The target is an N-acetyltransferase from Coprobacillaceae.

Target sequence: MIYVNNNICIENNQFSLKMVKFEDAKDLLKVYSDSKALQLFNSDNCHGDDFHYETVQRMTEAISFWLENSKKKHFIRLCIIDKKINVAIGTIELFQRRSEDYYNGKAIMRLDLRNDYEKSEYIKIILQLIIPHIYIICHSDFVAIKIPVFAKERLKAIEDLDFKSEEEYLIGTDGTQYSHYYTKKLNYI

Starting minibinder: LRPLPEVLAEVAERFDPRVAAELEKVFNSDDPDAIDAALDRIAARMRRTSTAAQIGALEYLLMKSLGPRADEPVVRLYNKLFSEDAGTINTNN

A model of the two together, with the target as the first chain:
């Protein structure tokens, strides 16, 4: 169970992280309707949700689902806002995994970005912004993120932030084995 | 778990003696208003003097070292620093 504050606001000069809101639906639709962007979104153990949303109504239903699960403290989904243009350009999901596998007790981070933000410098800045907050949100000593082998800009960003590749599979509730997870120890010294 | 005086000495050395002094009030007072005022003073000072990374390191130290007794006060401090109605954290004082 994670910590949730609906008023959360985490900022640097370029980006703001805030609880996702229904007002974000039109901006986020540009993220989740783009088939190029979707190739990078982690759908592991999401019970058939591939995060491909093509209408504002479907995007609004996703936001409603995210907010409901946040109220239940299952996970948090933060909207990423580009402060220069005041546009939502993606989301970060965080939760503490409870499982029988190697990733038990680790924070799982899902990063969904509009395709034109898939640059290592933006990704690094966004990850640097959230990392100091993961321990208090998830109460986890490690964070794990899935990065597909073809996602060169993401791989560069996490390597610069000292994430390490993991040989261990993440095991879905149906027994499916998922790979390509990277971890970082959250010791802050 | 570590004794509170030892943890506060580390806070004073690694972070800020004024923050350590206020945290002593937070963990030893029975007065909710005094606790909230101490947390407000910590937040105001760290907003001017500390990066998000330094604030995260402090929170980590308190929660790992003091266990569950730190959870509620640290979450209150976090909310004073990182809510929409709080000021932006300034890393370049």

All structures here are computed, and every statement about binding is a prediction drawn from a modelled interface rather than a measurement.

The starting design serves as the initial reference, and the first mutant carries Tyr60→Arg + Leu61→Phe in the binder's fourth helix. Tyr60 rests against target Tyr135, Leu186, Asn187 and Tyr188, whereas Leu61 has no lasting contact. With these mutations, the binder is predicted to grip the target far worse. No reliable complex emerges, plausibly because a flexible, charged arginine replaces a ring suited to this partly aromatic patch.

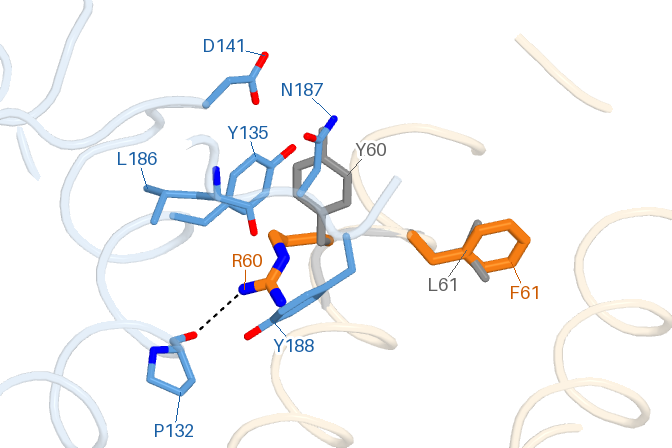
Tyr60→Arg + Leu61→Phe near target Tyr135 and Tyr188, with old side chains gray, new ones orange and target residues blue. In every panel, a dashed line is a polar contact in that particular model; some don't hold up in repeat predictions, and the text doesn't count them.

In Ala52→Leu + Phe82→Arg, the alanine touches target Pro132, while the phenylalanine, in the fifth helix, lies against target His133 and forms a backbone hydrogen bond with Cys9. Introducing the pair sharply decreases predicted affinity. The binder's position becomes uncertain; crowding at Pro132 or loss of the ring beside His133 could be responsible.

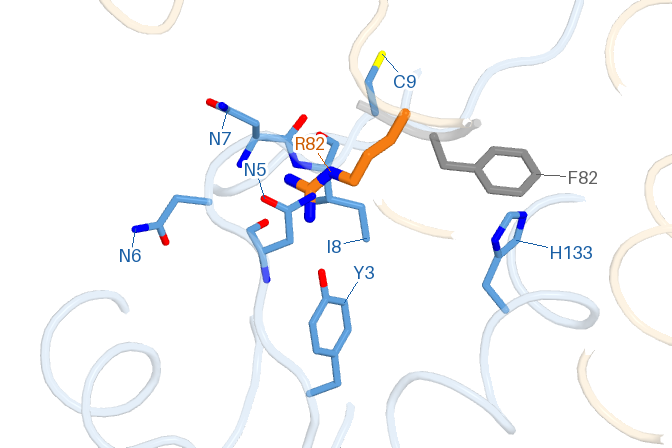
Phe82→Arg, set in the reference pose, near target Cys9 and His133.

The next mutant is Arg14→Tyr + Tyr60→Phe + Glu84→Asp. Arg14, in the first helix, grazes target Ile189, and Tyr60 occupies the Tyr135 patch. Loop residue Glu84 touches target Cys9 and Lys18 and bonds backbone to backbone with Asn7. Predicted binding is much weaker. Although two of the mutations are conservative, no dependable arrangement is found, and the cause cannot be singled out.

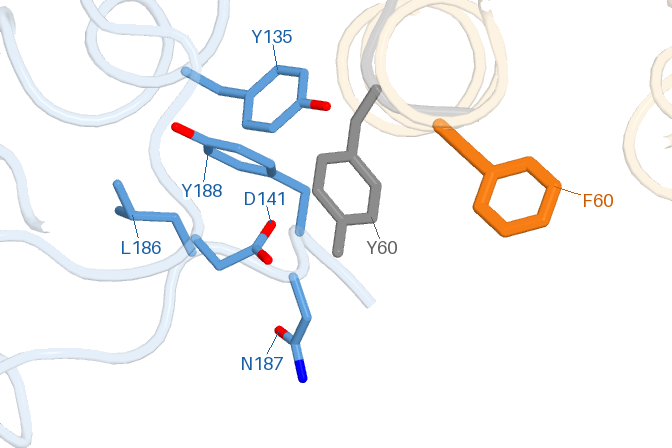
Tyr60→Phe, set in the reference pose, near target Tyr135 and Tyr188.

Ala53→Glu + Lys64→Leu + Ser83→Leu alters a light contact with target Pro132, a lysine that lies on Tyr135 and forms a salt bridge with Asp141, and a serine that hydrogen-bonds to Asn5 and touches Asn7. The modelled grip is far worse. The complex is unresolved, perhaps because leucine side chains can supply neither the salt bridge nor the hydrogen bond.

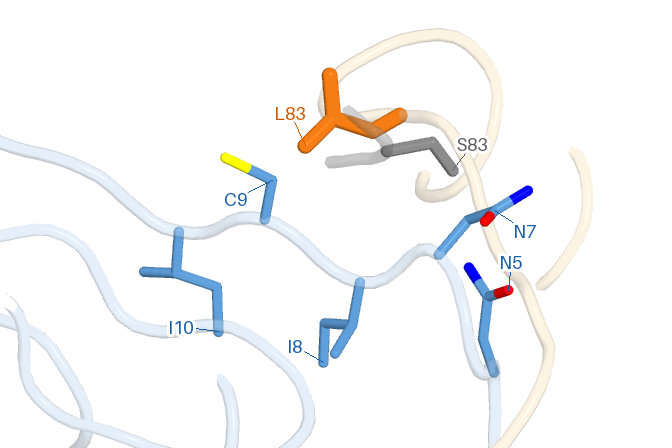
Ser83→Leu, set in the reference pose, near target Asn5 and Asn7.

Ala53→Val + Lys64→Tyr + Phe82→Tyr revisits the binder residues facing target Pro132, Asp141 and His133, respectively. These mutations greatly reduce computed affinity. The model offers no trustworthy placement. Removing the charge opposite Asp141 is again a possible cause, as is fitting an extra hydroxyl near His133.

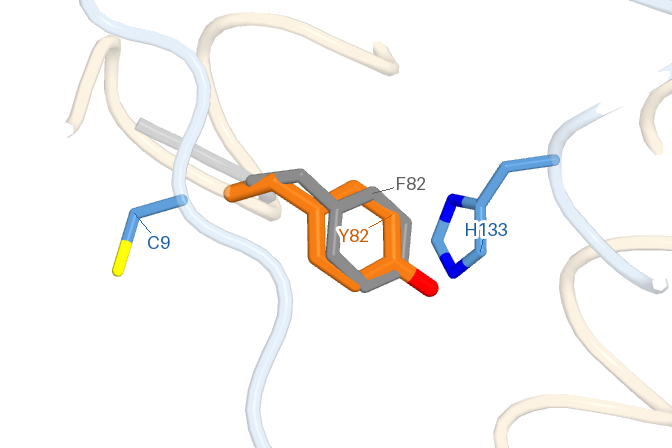
Phe82→Tyr, set in the reference pose, near target Cys9 and His133.

Ala57→Pro + Glu59→Asp changes fourth-helix residues that only brush target Tyr188 and Ile136, respectively. Binding is expected to be much weaker. No convincing complex forms. Proline lacks the amide hydrogen needed within a helix and aspartate favors helices less than glutamate, so the segment carrying Tyr60 may be distorted.

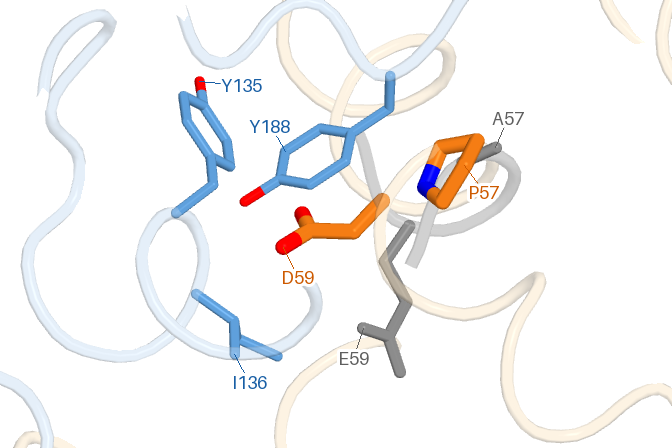
Ala57→Pro + Glu59→Asp, set in the reference pose, near target Ile136 and Tyr188.

Ala52→Ile + Phe82→Ile places branched hydrocarbon side chains at the contacts with target Pro132 and His133. The binder is predicted to hold the target far less well. Its placement is again doubtful, which suggests, as with leucine and arginine earlier, that position 52 needs to be small, position 82 needs its ring, or both.

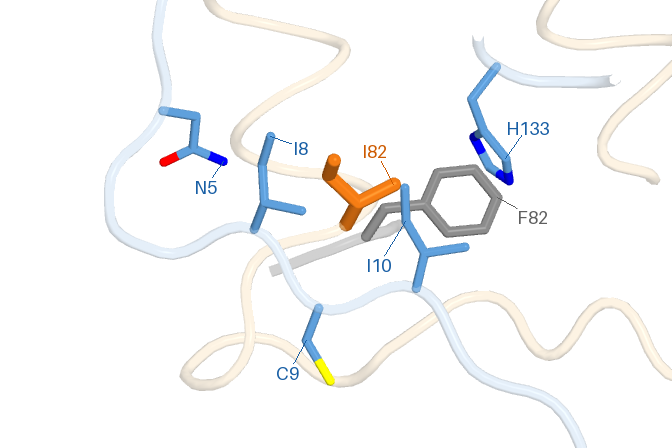
Phe82→Ile near target Cys9 and His133.

In Arg14→Ile + Gly56→Met, the arginine skims target Ile189 and the glycine skims Pro132 and Tyr188. Introducing these mutations lowers predicted affinity. The binder adopts a different pose, with Met56 against target His180 and Ile14 making no persistent contact. The long methionine may fit the original site poorly, although the loss of Arg14 could also contribute.

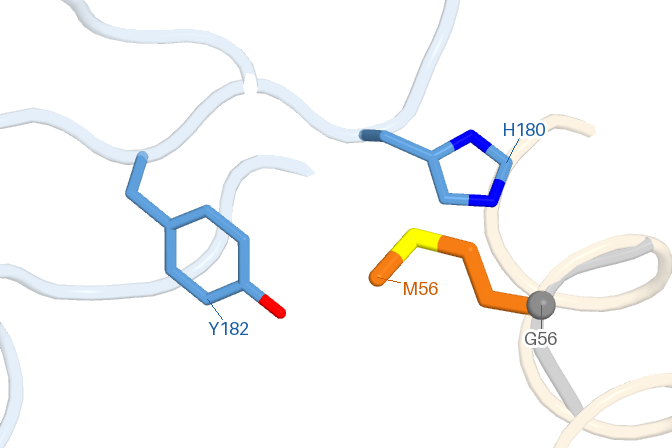
Gly56→Met near target His180 and Tyr182, with the reference binder overlaid on the mutant's pose.

Ala57→Leu + Tyr78→Leu changes a marginal contact with target Tyr188 and a fifth-helix tyrosine that nestles among Tyr3, Ile8, His133 and Ile136, hydrogen-bonding to the histidine. Computed binding is far weaker. The model cannot settle on a complex, probably because leucine lacks tyrosine's reach and hydroxyl, though added bulk at 57 may matter too.

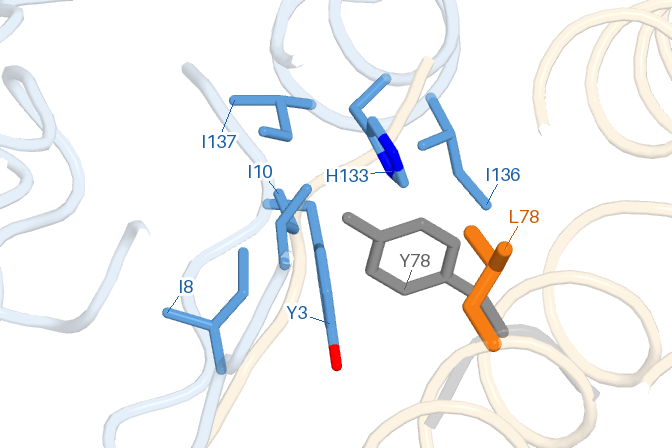
Tyr78→Leu, set in the reference pose, near target Tyr3, Ile8, His133 and Ile136.

Thr91→Ser + Asn92→Asp lies in the binder's C-terminal tail, where neither residue engages the target consistently. With this pair, the binder is predicted to grip better. Ser91 hydrogen-bonds to the backbone of target Glu11 and touches Asn12, and Asp92 hydrogen-bonds to Asn13, while binder Ala52 loses contact with Pro132. Short polar side chains appear to fasten the tail to this strand and its adjoining loop. This mutant becomes the reference.

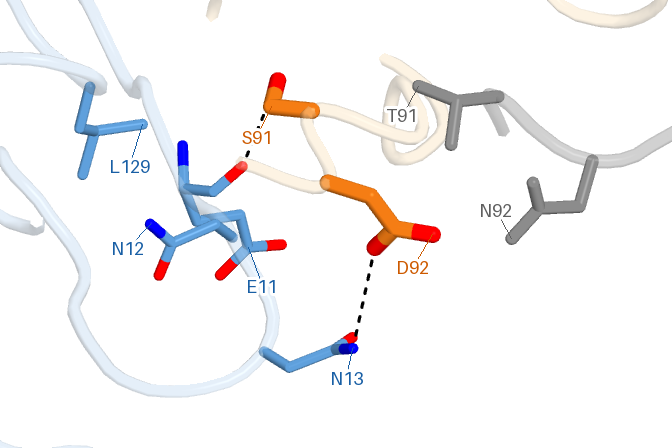
Thr91→Ser + Asn92→Asp near target Glu11, Asn12 and Asn13, with the previous binder overlaid on the mutant's pose.

Asp85→Glu + Asp92→His alters a loop residue that just reaches target Asn7 and the aspartate bonded to Asn13. The mutations decrease predicted affinity. Glu85 gains a hydrogen bond to Asn7, but His92 makes no stable contact, and Ser91 lets go of Glu11 and Asn12. Since asparagine at 92 also left the tail unattached, the carboxylate may help anchor it.

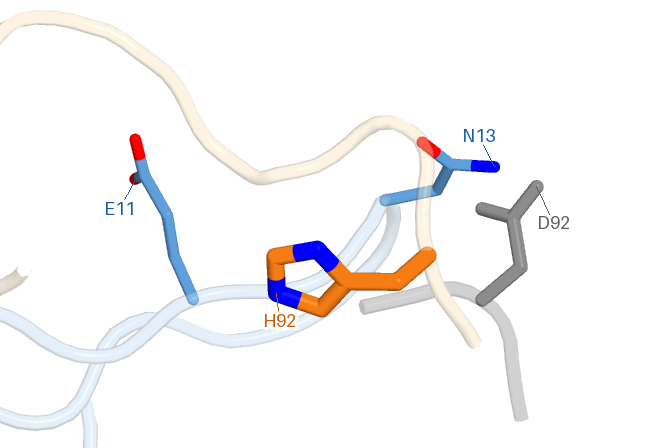
Asp92→His near target Glu11 and Asn13.

The following mutant is Gly56→Leu + Glu84→Ala + Thr88→Val. Gly56 is marginally in contact with target Pro132 and Tyr188, and Thr88 with Glu11. In the current reference, Glu84 forms a salt bridge with target Lys21 besides its contacts with Asn7 and Cys9. Modelled binding is stronger. Leu56 packs against Pro132 and His133, Ala84 keeps only the backbone bond to Asn7, and Val88 remains peripheral.

Elsewhere, binder Asp71 meets target His139, Val75 meets Val4, and Asn79 bonds to the Asn5 backbone, while Tyr78 leaves Ile8. Leucine may fill the space beside the target helix more snugly than the longer methionine, but neither was tried alone. All three mutations pass into the new reference.

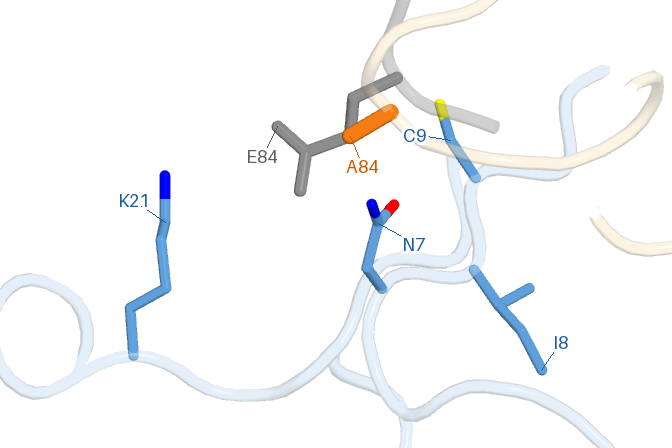
Glu84→Ala near target Asn7, Cys9 and Lys21.

In Tyr78→Met + Asp85→Ser, the tyrosine now touches target Val4, His133 and Ile136 and retains its hydrogen bond to His133, while the aspartate bonds to Asn7. The predicted grip is far worse. No credible pose remains. Like leucine, methionine offers neither ring nor hydroxyl, a likely explanation, although the shorter serine may also miss Asn7.

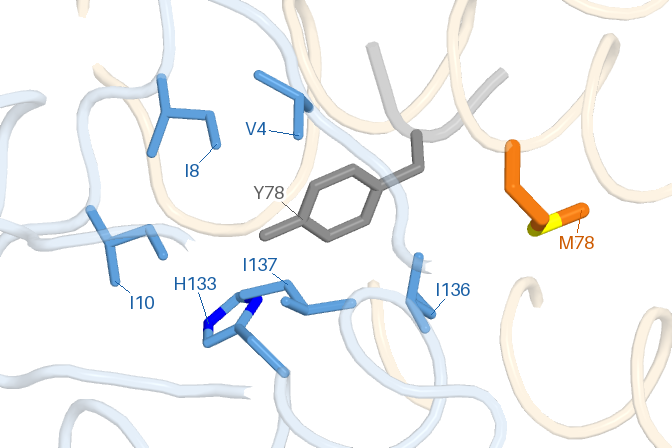
Tyr78→Met near target Val4, His133 and Ile136.

Lys64→Tyr + Phe82→Met replaces the lysine paired with target Asp141 and the ring lying on His133. Introducing them markedly decreases computed affinity. The binder docks differently, with Met82 against target Lys146 and Tyr178 and Tyr64 lacking a regular partner. Both original residues plausibly help specify the site, though their contributions cannot be separated.

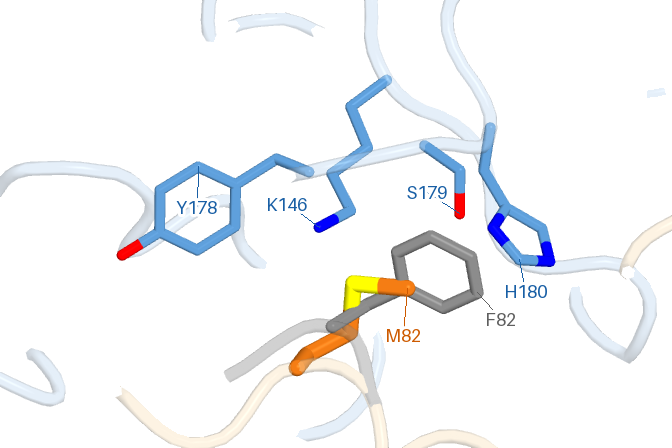
Phe82→Met near target Lys146 and Tyr178, with the reference binder overlaid on the mutant's pose.

Glu13→Arg + Glu72→Asp changes residues in the first and fifth helices, neither in sustained contact with the target. Binding after these mutations is predicted to be stronger. Both new side chains remain off the interface, yet binder Asn90 now touches target Asn12 and hydrogen-bonds to Asn13, and Ser91 pairs its backbone with that of Glu11. The contacts do not explain how the mutations bring this about. The mutant becomes the reference.

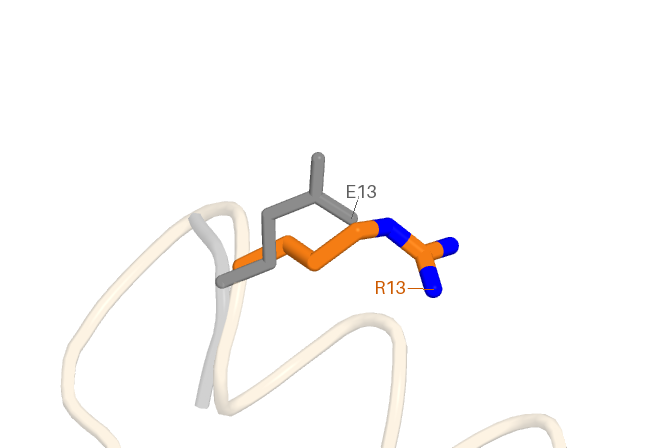
Glu13→Arg, with no target residue near enough to be drawn.

This last reference is the best design overall, with a confidently modelled interface and far stronger predicted binding than the start. It carries Glu13→Arg + Gly56→Leu + Glu72→Asp + Glu84→Ala + Thr88→Val + Thr91→Ser + Asn92→Asp.

Final sequence: LRPLPEVLAEVARRFDPRVAAELEKVFNSDDPDAIDAALDRIAARMRRTSTAAQILALEYLLMKSLGPRADDPVVRLYNKLFSADAGVINSDN

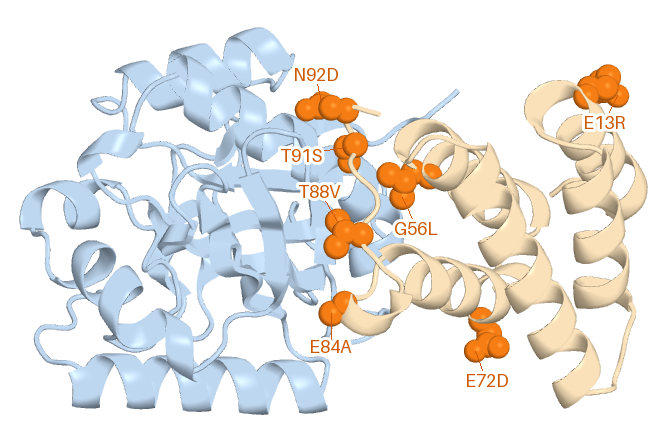
The final complex, with the target pale blue, the binder pale orange and side chains that differ from the start as orange spheres.

The predictions favor a binder that covers the target helix from Pro132 to Ile136 with hydrophobic and aromatic side chains: leucine at 56, tyrosine at 60, methionine at 63, phenylalanine at 82, and a tyrosine at 78 that also hydrogen-bonds to His133. Beside these, they favor a positive residue at 64 opposite target Asp141, and valine at 75 against Tyr3 and Val4.

Along the target's N-terminal strand and loops, the preference is for backbone pairing and short polar side chains, with binder Asn79 at Asn5, Asp85 at Asn7, and Asn90, Ser91 and Asp92 along Glu11 to Asn13. Position 84 can be small, since its backbone supplies the bond. Because mutations were always combined, individual preferences remain inferences, but the predictions argue against replacing Tyr60, Lys64, Tyr78, Phe82 or Asp92, enlarging Ala52 or Ala53, or putting proline in the fourth helix.